# Fitting a nanobody to a helical patch on an aldolase

How do you grip a surface where greasy and charged side chains sit side by side? Burying the greasy ones is favorable, but covering a charge costs energy unless something replaces the water around it. That is the problem posed by a mostly helical site on an aldolase from Sphingomonadaceae.

Every structure and outcome here is computed, by comparing modelled interfaces, and none is measured.

Target: MTGFQDRERAEAEQFAHDADTLFRIQARRNRLLGEWAAQRMKLSPAETEAYAKGVVQADFEEAGDEDVIRKLMGDIIAAGADTTEGEVRLMLEAKQVEARRQFLT

Starting nanobody: QVQLVESGGGLVQAGGSLRLSCAASGRTLSSYTMGWFRQAPGKEREFVAAINAIGGSTYYADSVKGRFTISRDNAKNTVYLQMNSLKPEDTAVYYCAAYSAFARDFSPERVHYWGQGTQVTVSS

Backbone model:
Amino acid sequence: MTGFQDRERAEAEQFAHDADTLFRIQARRNRLLGEWAAQRMKLSPAETEAYAKGVVQADFEEAGDEDVIRKLMGDIIAAGADTTEGEVRLMLEAKQVEARRQFLT
Amino acid sequence: QVQLVESGGGLVQAGGSLRLSCAASGRTLSSYTMGWFRQAPGKEREFVAAINAIGGSTYYADSVKGRFTISRDNAKNTVYLQMNSLKPEDTAVYYCAAYSAFARDFSPERVHYWGQGTQVTVSS
């Protein structure tokens, strides 16, 4: 009984740490994605800062990545730059890896 | 979910002024180009004005240029339409609209989010 309760508490604490870690990695990834998209749109440094913050905030409404992909594609195309869904997904994967590395080092 | 809620509509005499507001909940508007549309009875929804997300460039339909002014206050997450020298032809339901960050095509098909609309009636 005591060992079961200790294990359940440890699992709950690990789940909370994992969720917090994932949230922070995802926020960092979305910032890196926003900075990439801003460079593609040739934004100034100040505009890049504002845009990247907006990308982080946009992702927090839906679980998963489809909101971010739709926003980035729409914004890049509307700015007169080229992109594809495949390119945005590839960059999302690259920035996920980079964000995890930055967070865990 | 983003909700855009317009306010400030009402009845006004020709030559008068009104200020419409569009407040957002659920999402920050700072990375969206914002605009206003209007729809008179029996007519299609038409573009009125837009303001870019960054840089603040503004665009107006010819029919309102010089009389209407669009502005935004990102700190209040709100967009405004100041309507001066109102005419009976300005009578319509006015809709707030959100586009991609750097939209320059203001067709209704490019709108990501619509508001509920607010009635503006200009009497002779």
């Amino acid at each position: 009984m005591t060992g079961f309760q200790d294990r359940e508490r440890a699992e709950a604490e690990q789940f909370a740490h994992d969720a917090d870690t994932l949230f922070r990695i995802q926020a960092r990834r979305n910032r890196l994605l926003g900075e990439w998209a801003a460079q593609r749109m040739k934004l100034s440094p100040a505009e890049t800062e504002a845009y990247a913050k907006g990308v982080v905030q946009a992702d927090f409404e839906e679980a998963g990545d489809e909101d971010v992909i739709r926003k980035l594609m729409g914004d890049i195309i509307a700015a007169g730059a080229d992109t594809t869904e495949g390119e945005v997904r590839l960059m999302l994967e690259a920035k996920q890896v980079e964000a995890r590395r930055q967070f865990l080092t | 979910q983003v909700q855009l809620v317009e306010s400030g509509g009402g009845l006004v005499q020709a030559g008068g002024s009104l200020r419409l507001s569009c407040a957002a909940s659920g999402r920050t508007l700072s990375s969206y180009t914002m605009g206003w549309f209007r729809q008179a009875p029996g007519k299609e929804r038409e573009f009125v004005a837009a303001i870019n997300a960054i840089g603040g460039s503004t665009y107006y339909a010819d029919s309102v240029k010089g009389r209407f002014t669009i502005s935004r206050d990102n700190a209040k997450n709100t967009v405004y339409l100041q309507m001066n020298s109102l005419k009976p032809e300005d009578t319509a339901v006015y809709y707030c609209a959100a586009y991609s960050a750097f939209a320059r095509d203001f067709s209704p098909e490019r709108v990501h989010y619509w508001g509920q609309g607010t009635q503006v009636t200009v009497s002779s």

Numbering runs sequentially along each chain, with no antibody scheme. Mutations are always in the nanobody, whose binding loops are CDR1, CDR2 and CDR3. Each variant is built on the running best and compared with it.

## S31I/S100A/A101I

S31 sits in CDR1, and S100 and A101 in CDR3. The starting nanobody has no reliable pose, so they have no contacts to assign.

Q: Does S31I/S100A/A101I improve predicted recognition of the target?

A: Yes, and this becomes the running best. I31 rests against target G54 and K71, A100 against target D75, and I101 against target Y51 and D75. Backbone hydrogen bonds link I31 to K71 and I101 to D75. Added nonpolar surface probably helps seat the loops, though the three mutations share the credit.

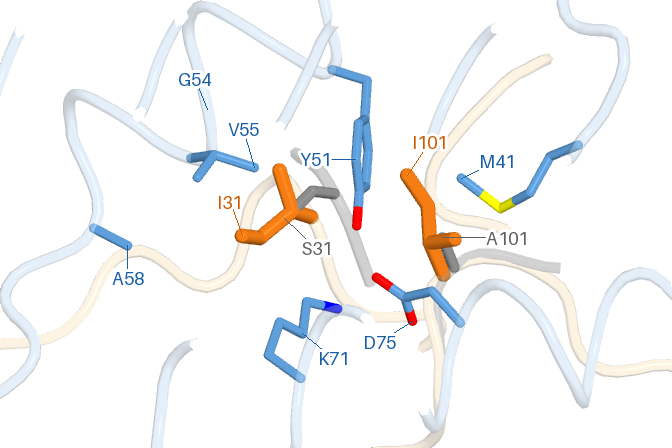
S31I and A101I with target Y51, G54, K71 and D75; in close-ups, old side chains are gray, new ones orange and target residues blue. Dashes in these pictures mark polar contacts in a single prediction; the text counts only contacts that most of the models share.

## H112Y

H112, in CDR3, has no consistent target contact.

Q: Is the H112Y variant a stronger or weaker predicted binder than the running best?

A: Neither, about on par, so H112 stays. Y112 hydrogen-bonds to the backbone of target D75, perhaps only replacing a bond to water.

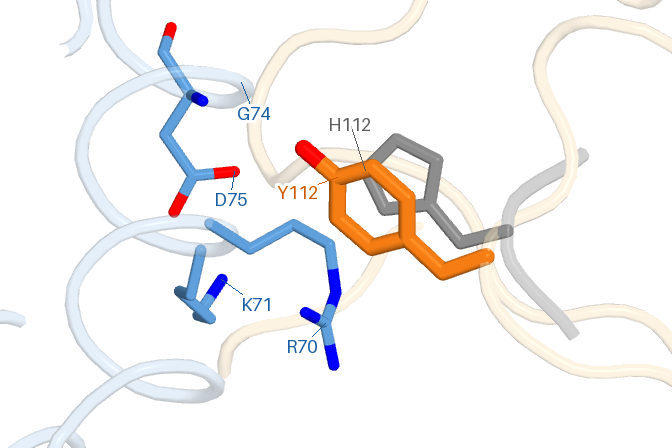
H112Y with target G74 and D75.

## I101W

I101 lies against target Y51 and D75.

Q: Would I101W be expected to raise or lower binding?

A: Lower it, by a lot. No dependable pose remains. Tryptophan is also hydrophobic, so its bulky, rigid rings are the likely problem.

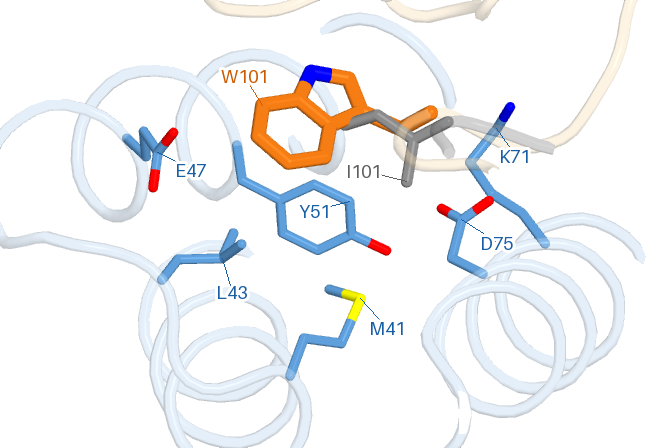
I101W with target M41, Y51 and D75.

## G26N/R27Y/Y32Q

In CDR1, G26 and R27 graze target D59 and E61, while Y32 leans on target K71.

Q: Would G26N/R27Y/Y32Q help or hurt the modelled interaction?

A: Hurt, badly, leaving the pose uncertain. A flexible glycine, a positive charge near acids and a ring against lysine all go at once, and any could matter.

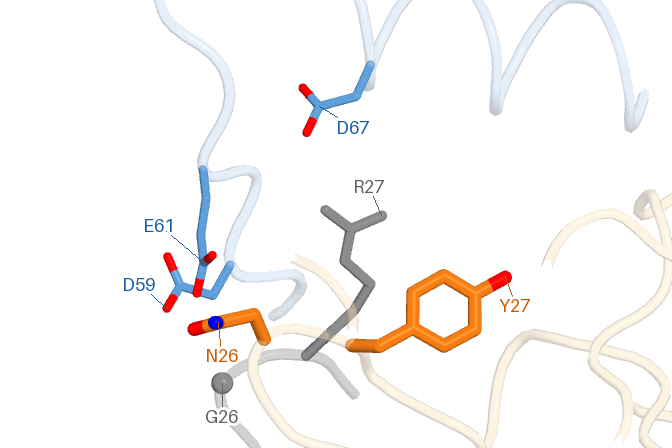
G26N and R27Y, overlaid on the earlier pose, with target D59, E61 and D67.

## I101T

Besides touching target Y51 and D75, I101 makes a backbone hydrogen bond to the latter.

Q: Is predicted binding lost with I101T?

A: Yes, it declines sharply, and the nanobody no longer settles in place. Threonine keeps the branching but adds a hydroxyl, which probably suits this spot poorly.

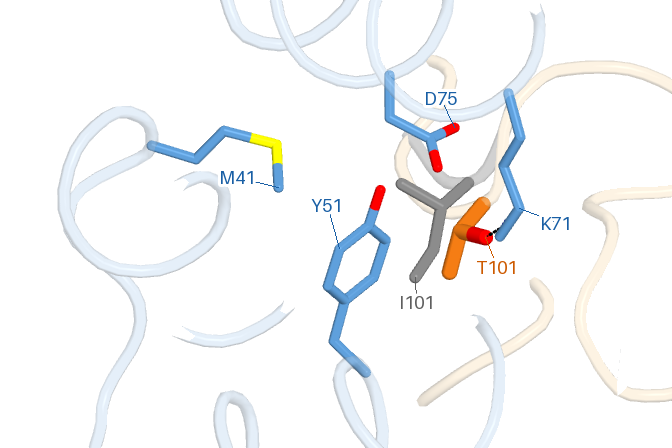
I101T with target M41, Y51 and D75.

## Y32L/F102I/R104L

Y32 contacts target K71. In CDR3, F102 nestles against target M41, L43 and A79, and R104 brushes target A78.

Q: Does Y32L/F102I/R104L improve predicted recognition?

A: No, it worsens greatly, with no reliable pose. Aliphatic chains may be poor substitutes for the two flat rings, though the lost arginine could also contribute.

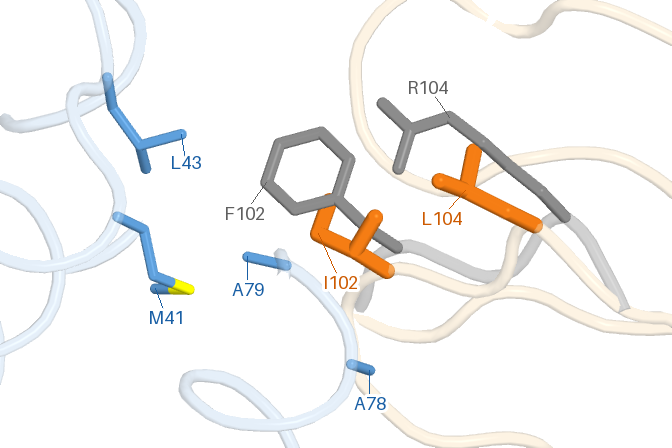
F102I and R104L, overlaid on the earlier pose, with target M41, L43, A78 and A79.

## N52H/I101G/F102L

N52, in CDR2, has no regular partner. I101 and F102 together cover target M41, L43, Y51, D75 and A79.

Q: Is N52H/I101G/F102L predicted to bind more strongly or more weakly?

A: Much more weakly, and its placement is unresolved. Stripping one side chain and shrinking its neighbor plausibly removes much of CDR3's grip, but no mutation is isolated.

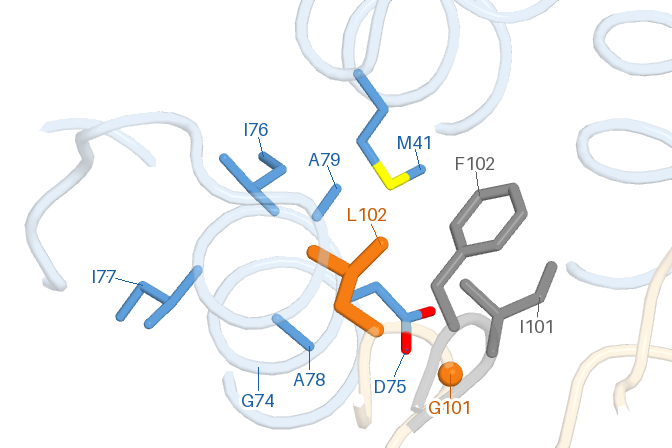
I101G and F102L, overlaid on the earlier pose, with target M41, D75 and A79.

## I101N/F102Y

I101 meets target Y51 and D75, and F102 meets the nonpolar target trio M41, L43 and A79.

Q: Would I101N/F102Y be expected to raise or lower binding?

A: Lower it, most likely. The pose becomes uncertain. Both mutations bring polar groups to a largely greasy patch, and either may be responsible.

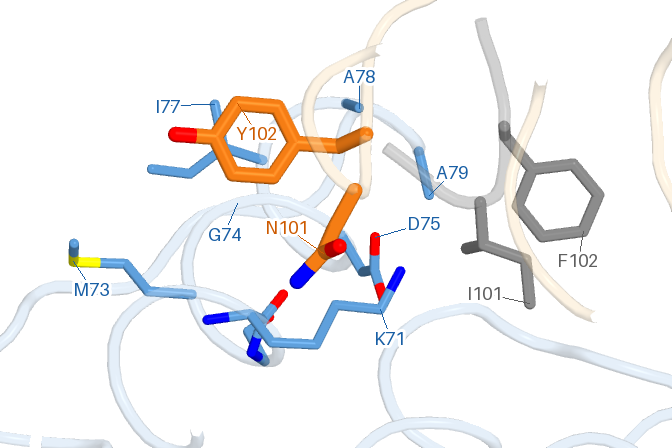
I101N and F102Y, overlaid on the earlier pose, with target D75, A78 and A79.

## I101K

I101's two partners are an aromatic residue, target Y51, and an acid, target D75.

Q: Would I101K help or hurt the modelled interaction?

A: Hurt, severely, with no convincing pose. Lysine could in principle pair with the acid, but burying its charge probably costs more than that would repay.

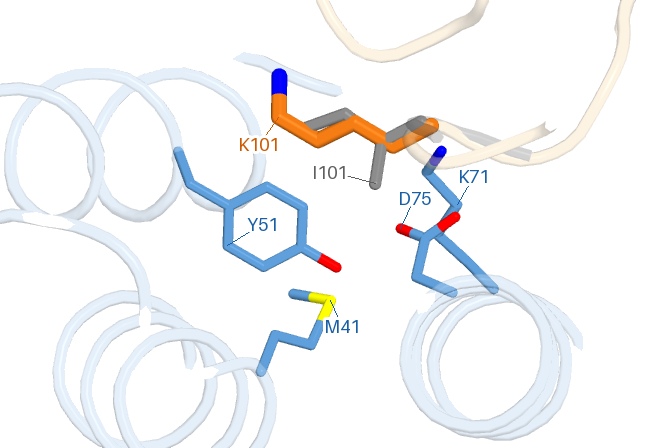
I101K, overlaid on the earlier pose, with target M41, Y51, K71 and D75.

## I31D/Y32F

I31 sits against target G54 and K71, and Y32 also touches that lysine.

Q: Is predicted binding lost with I31D/Y32F?

A: Yes, it falls steeply, along with confidence in the pose. Aspartate may be hard to bury at 31, but Y32's missing hydroxyl could matter too.

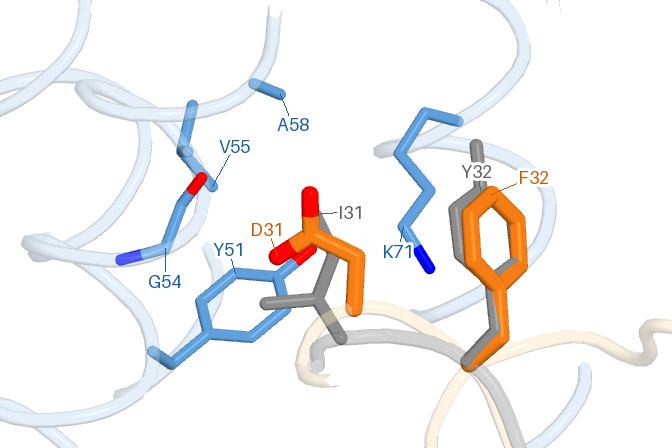
I31D and Y32F, overlaid on the earlier pose, with target Y51, G54 and K71.

## I101V

I101 rests on target Y51 and D75, and valine is one carbon smaller.

Q: Does I101V improve predicted recognition?

A: Yes, greatly, making this the running best. V101 keeps both contacts and the backbone hydrogen bond, and adds target M41. Elsewhere, R27 gains target F60, I31 gains target V55, and CDR2's I54 gains target Y51.

The trim seems to let the whole nanobody sit closer. Threonine has nearly the same shape yet fared poorly, which suggests this position needs to be both compact and nonpolar.

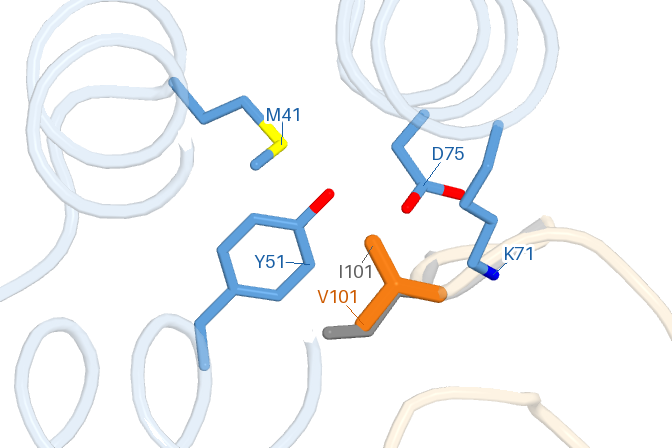
I101V with target M41, Y51 and D75.

## I31E

I31 now touches target Y51, G54, V55 and K71, with a backbone hydrogen bond to the lysine.

Q: Is the I31E variant a stronger or weaker predicted binder?

A: Far weaker, with no trustworthy pose. Despite the nearby lysine, these surroundings are mostly nonpolar and probably resist a buried carboxylate.

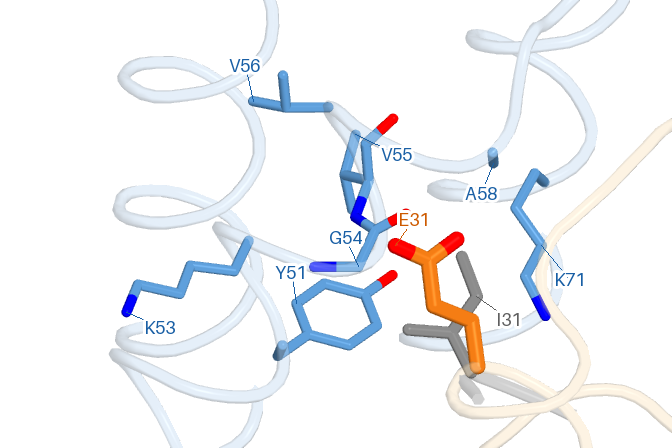
I31E, overlaid on the earlier pose, with target Y51, G54, V55 and K71.

## I31W

Among I31's partners is target G54, whose lack of a side chain leaves a dip in the helix surface.

Q: Would I31W be expected to raise or lower binding?

A: Lower it substantially, leaving no clear pose. The dip may accommodate isoleucine but not a broad double ring.

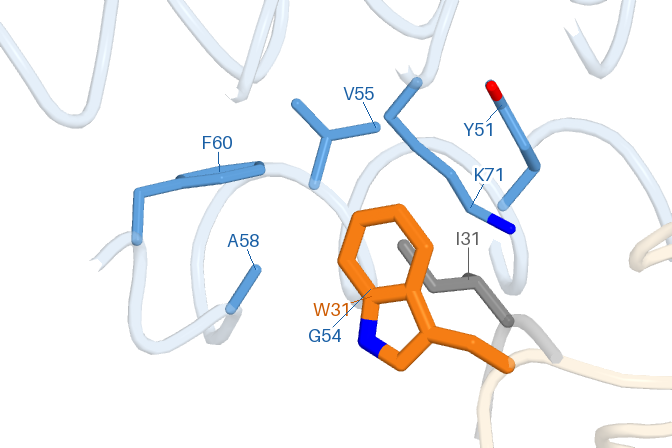
I31W with target Y51, G54, V55 and K71.

## T28S/H112Y

T28, in CDR1, touches target Q57 and hydrogen-bonds to its backbone. H112 still lacks a steady partner.

Q: Would T28S/H112Y help or hurt the modelled interaction?

A: Help, and both mutations join the running best. S28 makes a backbone-to-backbone hydrogen bond with target A58. Y112 lies against target G74 and hydrogen-bonds to the backbones of target G74 and D75. H112Y alone was neutral earlier, but that was before I101V, so either mutation or both could explain the gain.

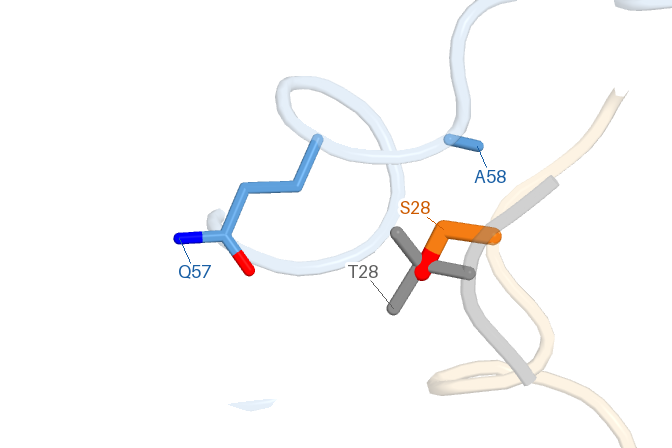
T28S with target Q57 and A58.

## Y32F

Y32 leans on target K71, and phenylalanine differs only by lacking the hydroxyl.

Q: Is predicted binding lost with Y32F?

A: Yes, it drops sharply. F32 still touches the lysine, though R27 loses target F60. The hydroxyl may help shape CDR1, but the contacts do not explain so large a drop.

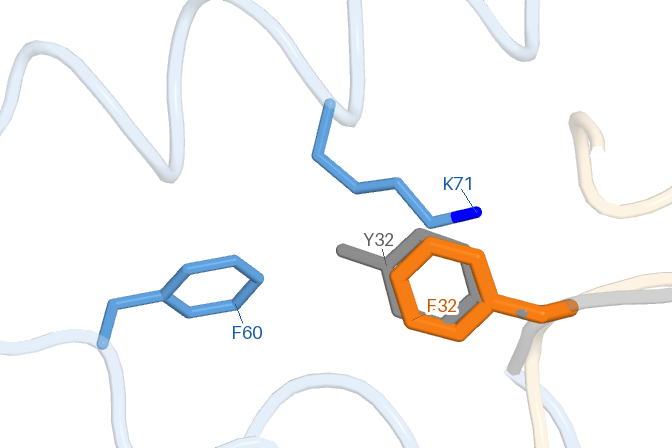
Y32F with target F60 and K71.

## I31E/I54P/Y112R

I31 contacts target Y51, G54, V55 and K71. I54 touches target A50 and Y51, and Y112 bonds to the backbones of target G74 and D75.

Q: Does I31E/I54P/Y112R improve predicted recognition?

A: No, it worsens drastically, and no pose holds. I31E was already damaging alone, so this says little about the other two.

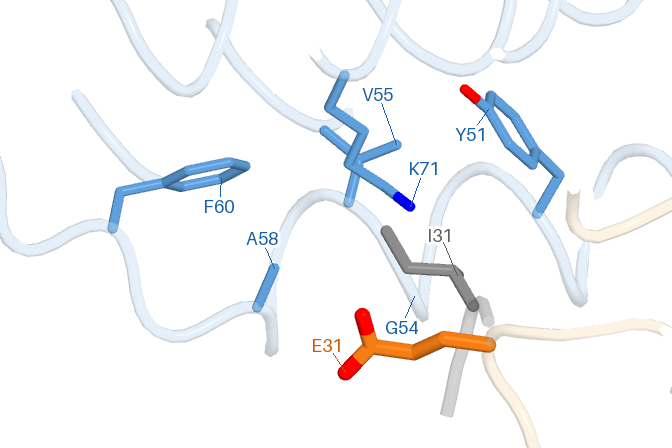
I31E with target Y51, G54, V55 and K71.

## I31M/V101Y

I31 and V101 share target Y51. I31 also reaches target G54, V55 and K71, and V101 reaches target M41 and D75.

Q: Is I31M/V101Y predicted to bind more strongly or more weakly?

A: Much more weakly. Both new residues keep the old contacts, while Y101 adds target L43 and F102 gains target A79. However, I54 loses target Y51 and A100 loses target D75. The larger ring may prop the interface open, though methionine could share the blame.

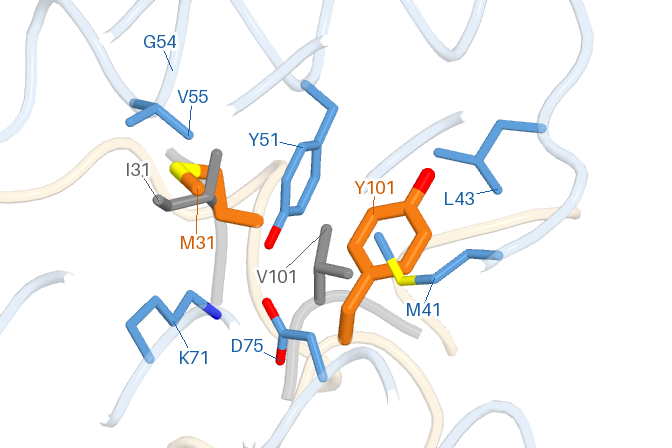
I31M and V101Y with target M41, L43, Y51, K71 and D75.

## I54L/A100S/Y112K

I54 rests on target A50 and Y51, A100 on target D75, and Y112 on target G74.

Q: Would I54L/A100S/Y112K be expected to raise or lower binding?

A: Lower it markedly, with no reliable pose. Three contact points change shape or polarity together, so the cause cannot be pinned down.

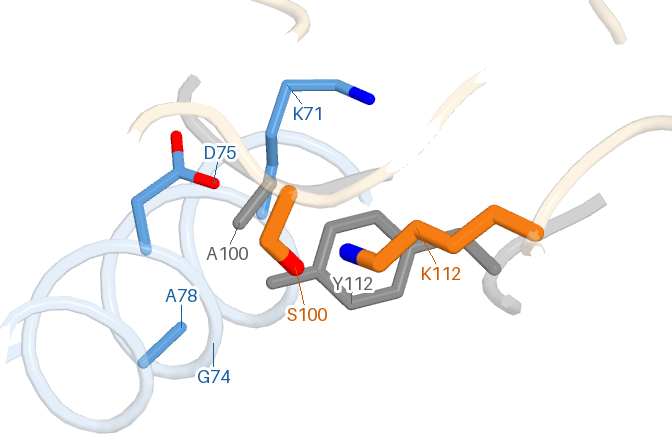
A100S and Y112K with target G74 and D75.

## R27P

R27 lies along target A58 and F60 and forms a salt bridge with target D67.

Q: Would R27P help or hurt the modelled interaction?

A: Hurt. P27 keeps only target A58, likely because proline has neither the reach for F60 nor the charge for D67. R27 stays.

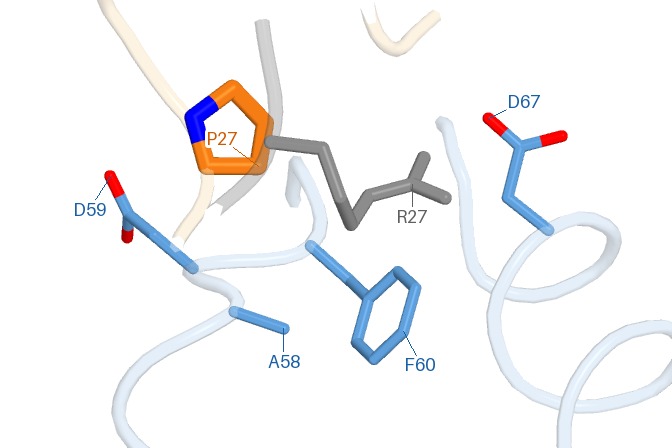
R27P with target A58, F60 and D67.

## The resulting design

The overall best carries T28S/S31I/S100A/A101V/H112Y relative to the start. Its interface is confidently modelled, and its predicted binding is far better.

Final nanobody: QVQLVESGGGLVQAGGSLRLSCAASGRSLSIYTMGWFRQAPGKEREFVAAINAIGGSTYYADSVKGRFTISRDNAKNTVYLQMNSLKPEDTAVYYCAAYAVFARDFSPERVYYWGQGTQVTVSS

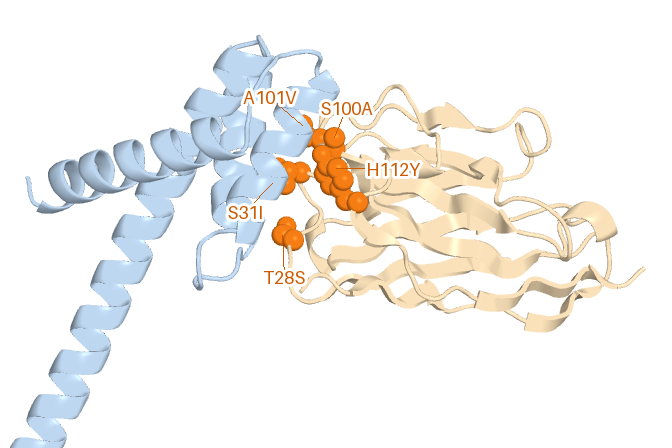
The final complex, with the target pale blue, the nanobody pale orange and side chains that differ from the start as orange spheres.

## What this target wants

The predictions favor two compact, branched hydrophobic anchors: I31 against target Y51, G54, V55 and K71, and V101 against target M41, Y51 and D75. Each also makes a backbone hydrogen bond. Around them, I54 covers target A50 and Y51, A100 meets target D75, and F102 meets target L43, although these three are never mutated alone.

At the edges, the models favor arginine at 27, bridging to target D67, and tyrosine at 32, hydroxyl included, against target K71. S28 and Y112, favored as a pair, add hydrogen bonds to the target's backbone.

They disfavor large rings or charges at either anchor, even when an opposite charge lies nearby, and polar groups at 101. Here a close fit appears to count for more than a bigger side chain.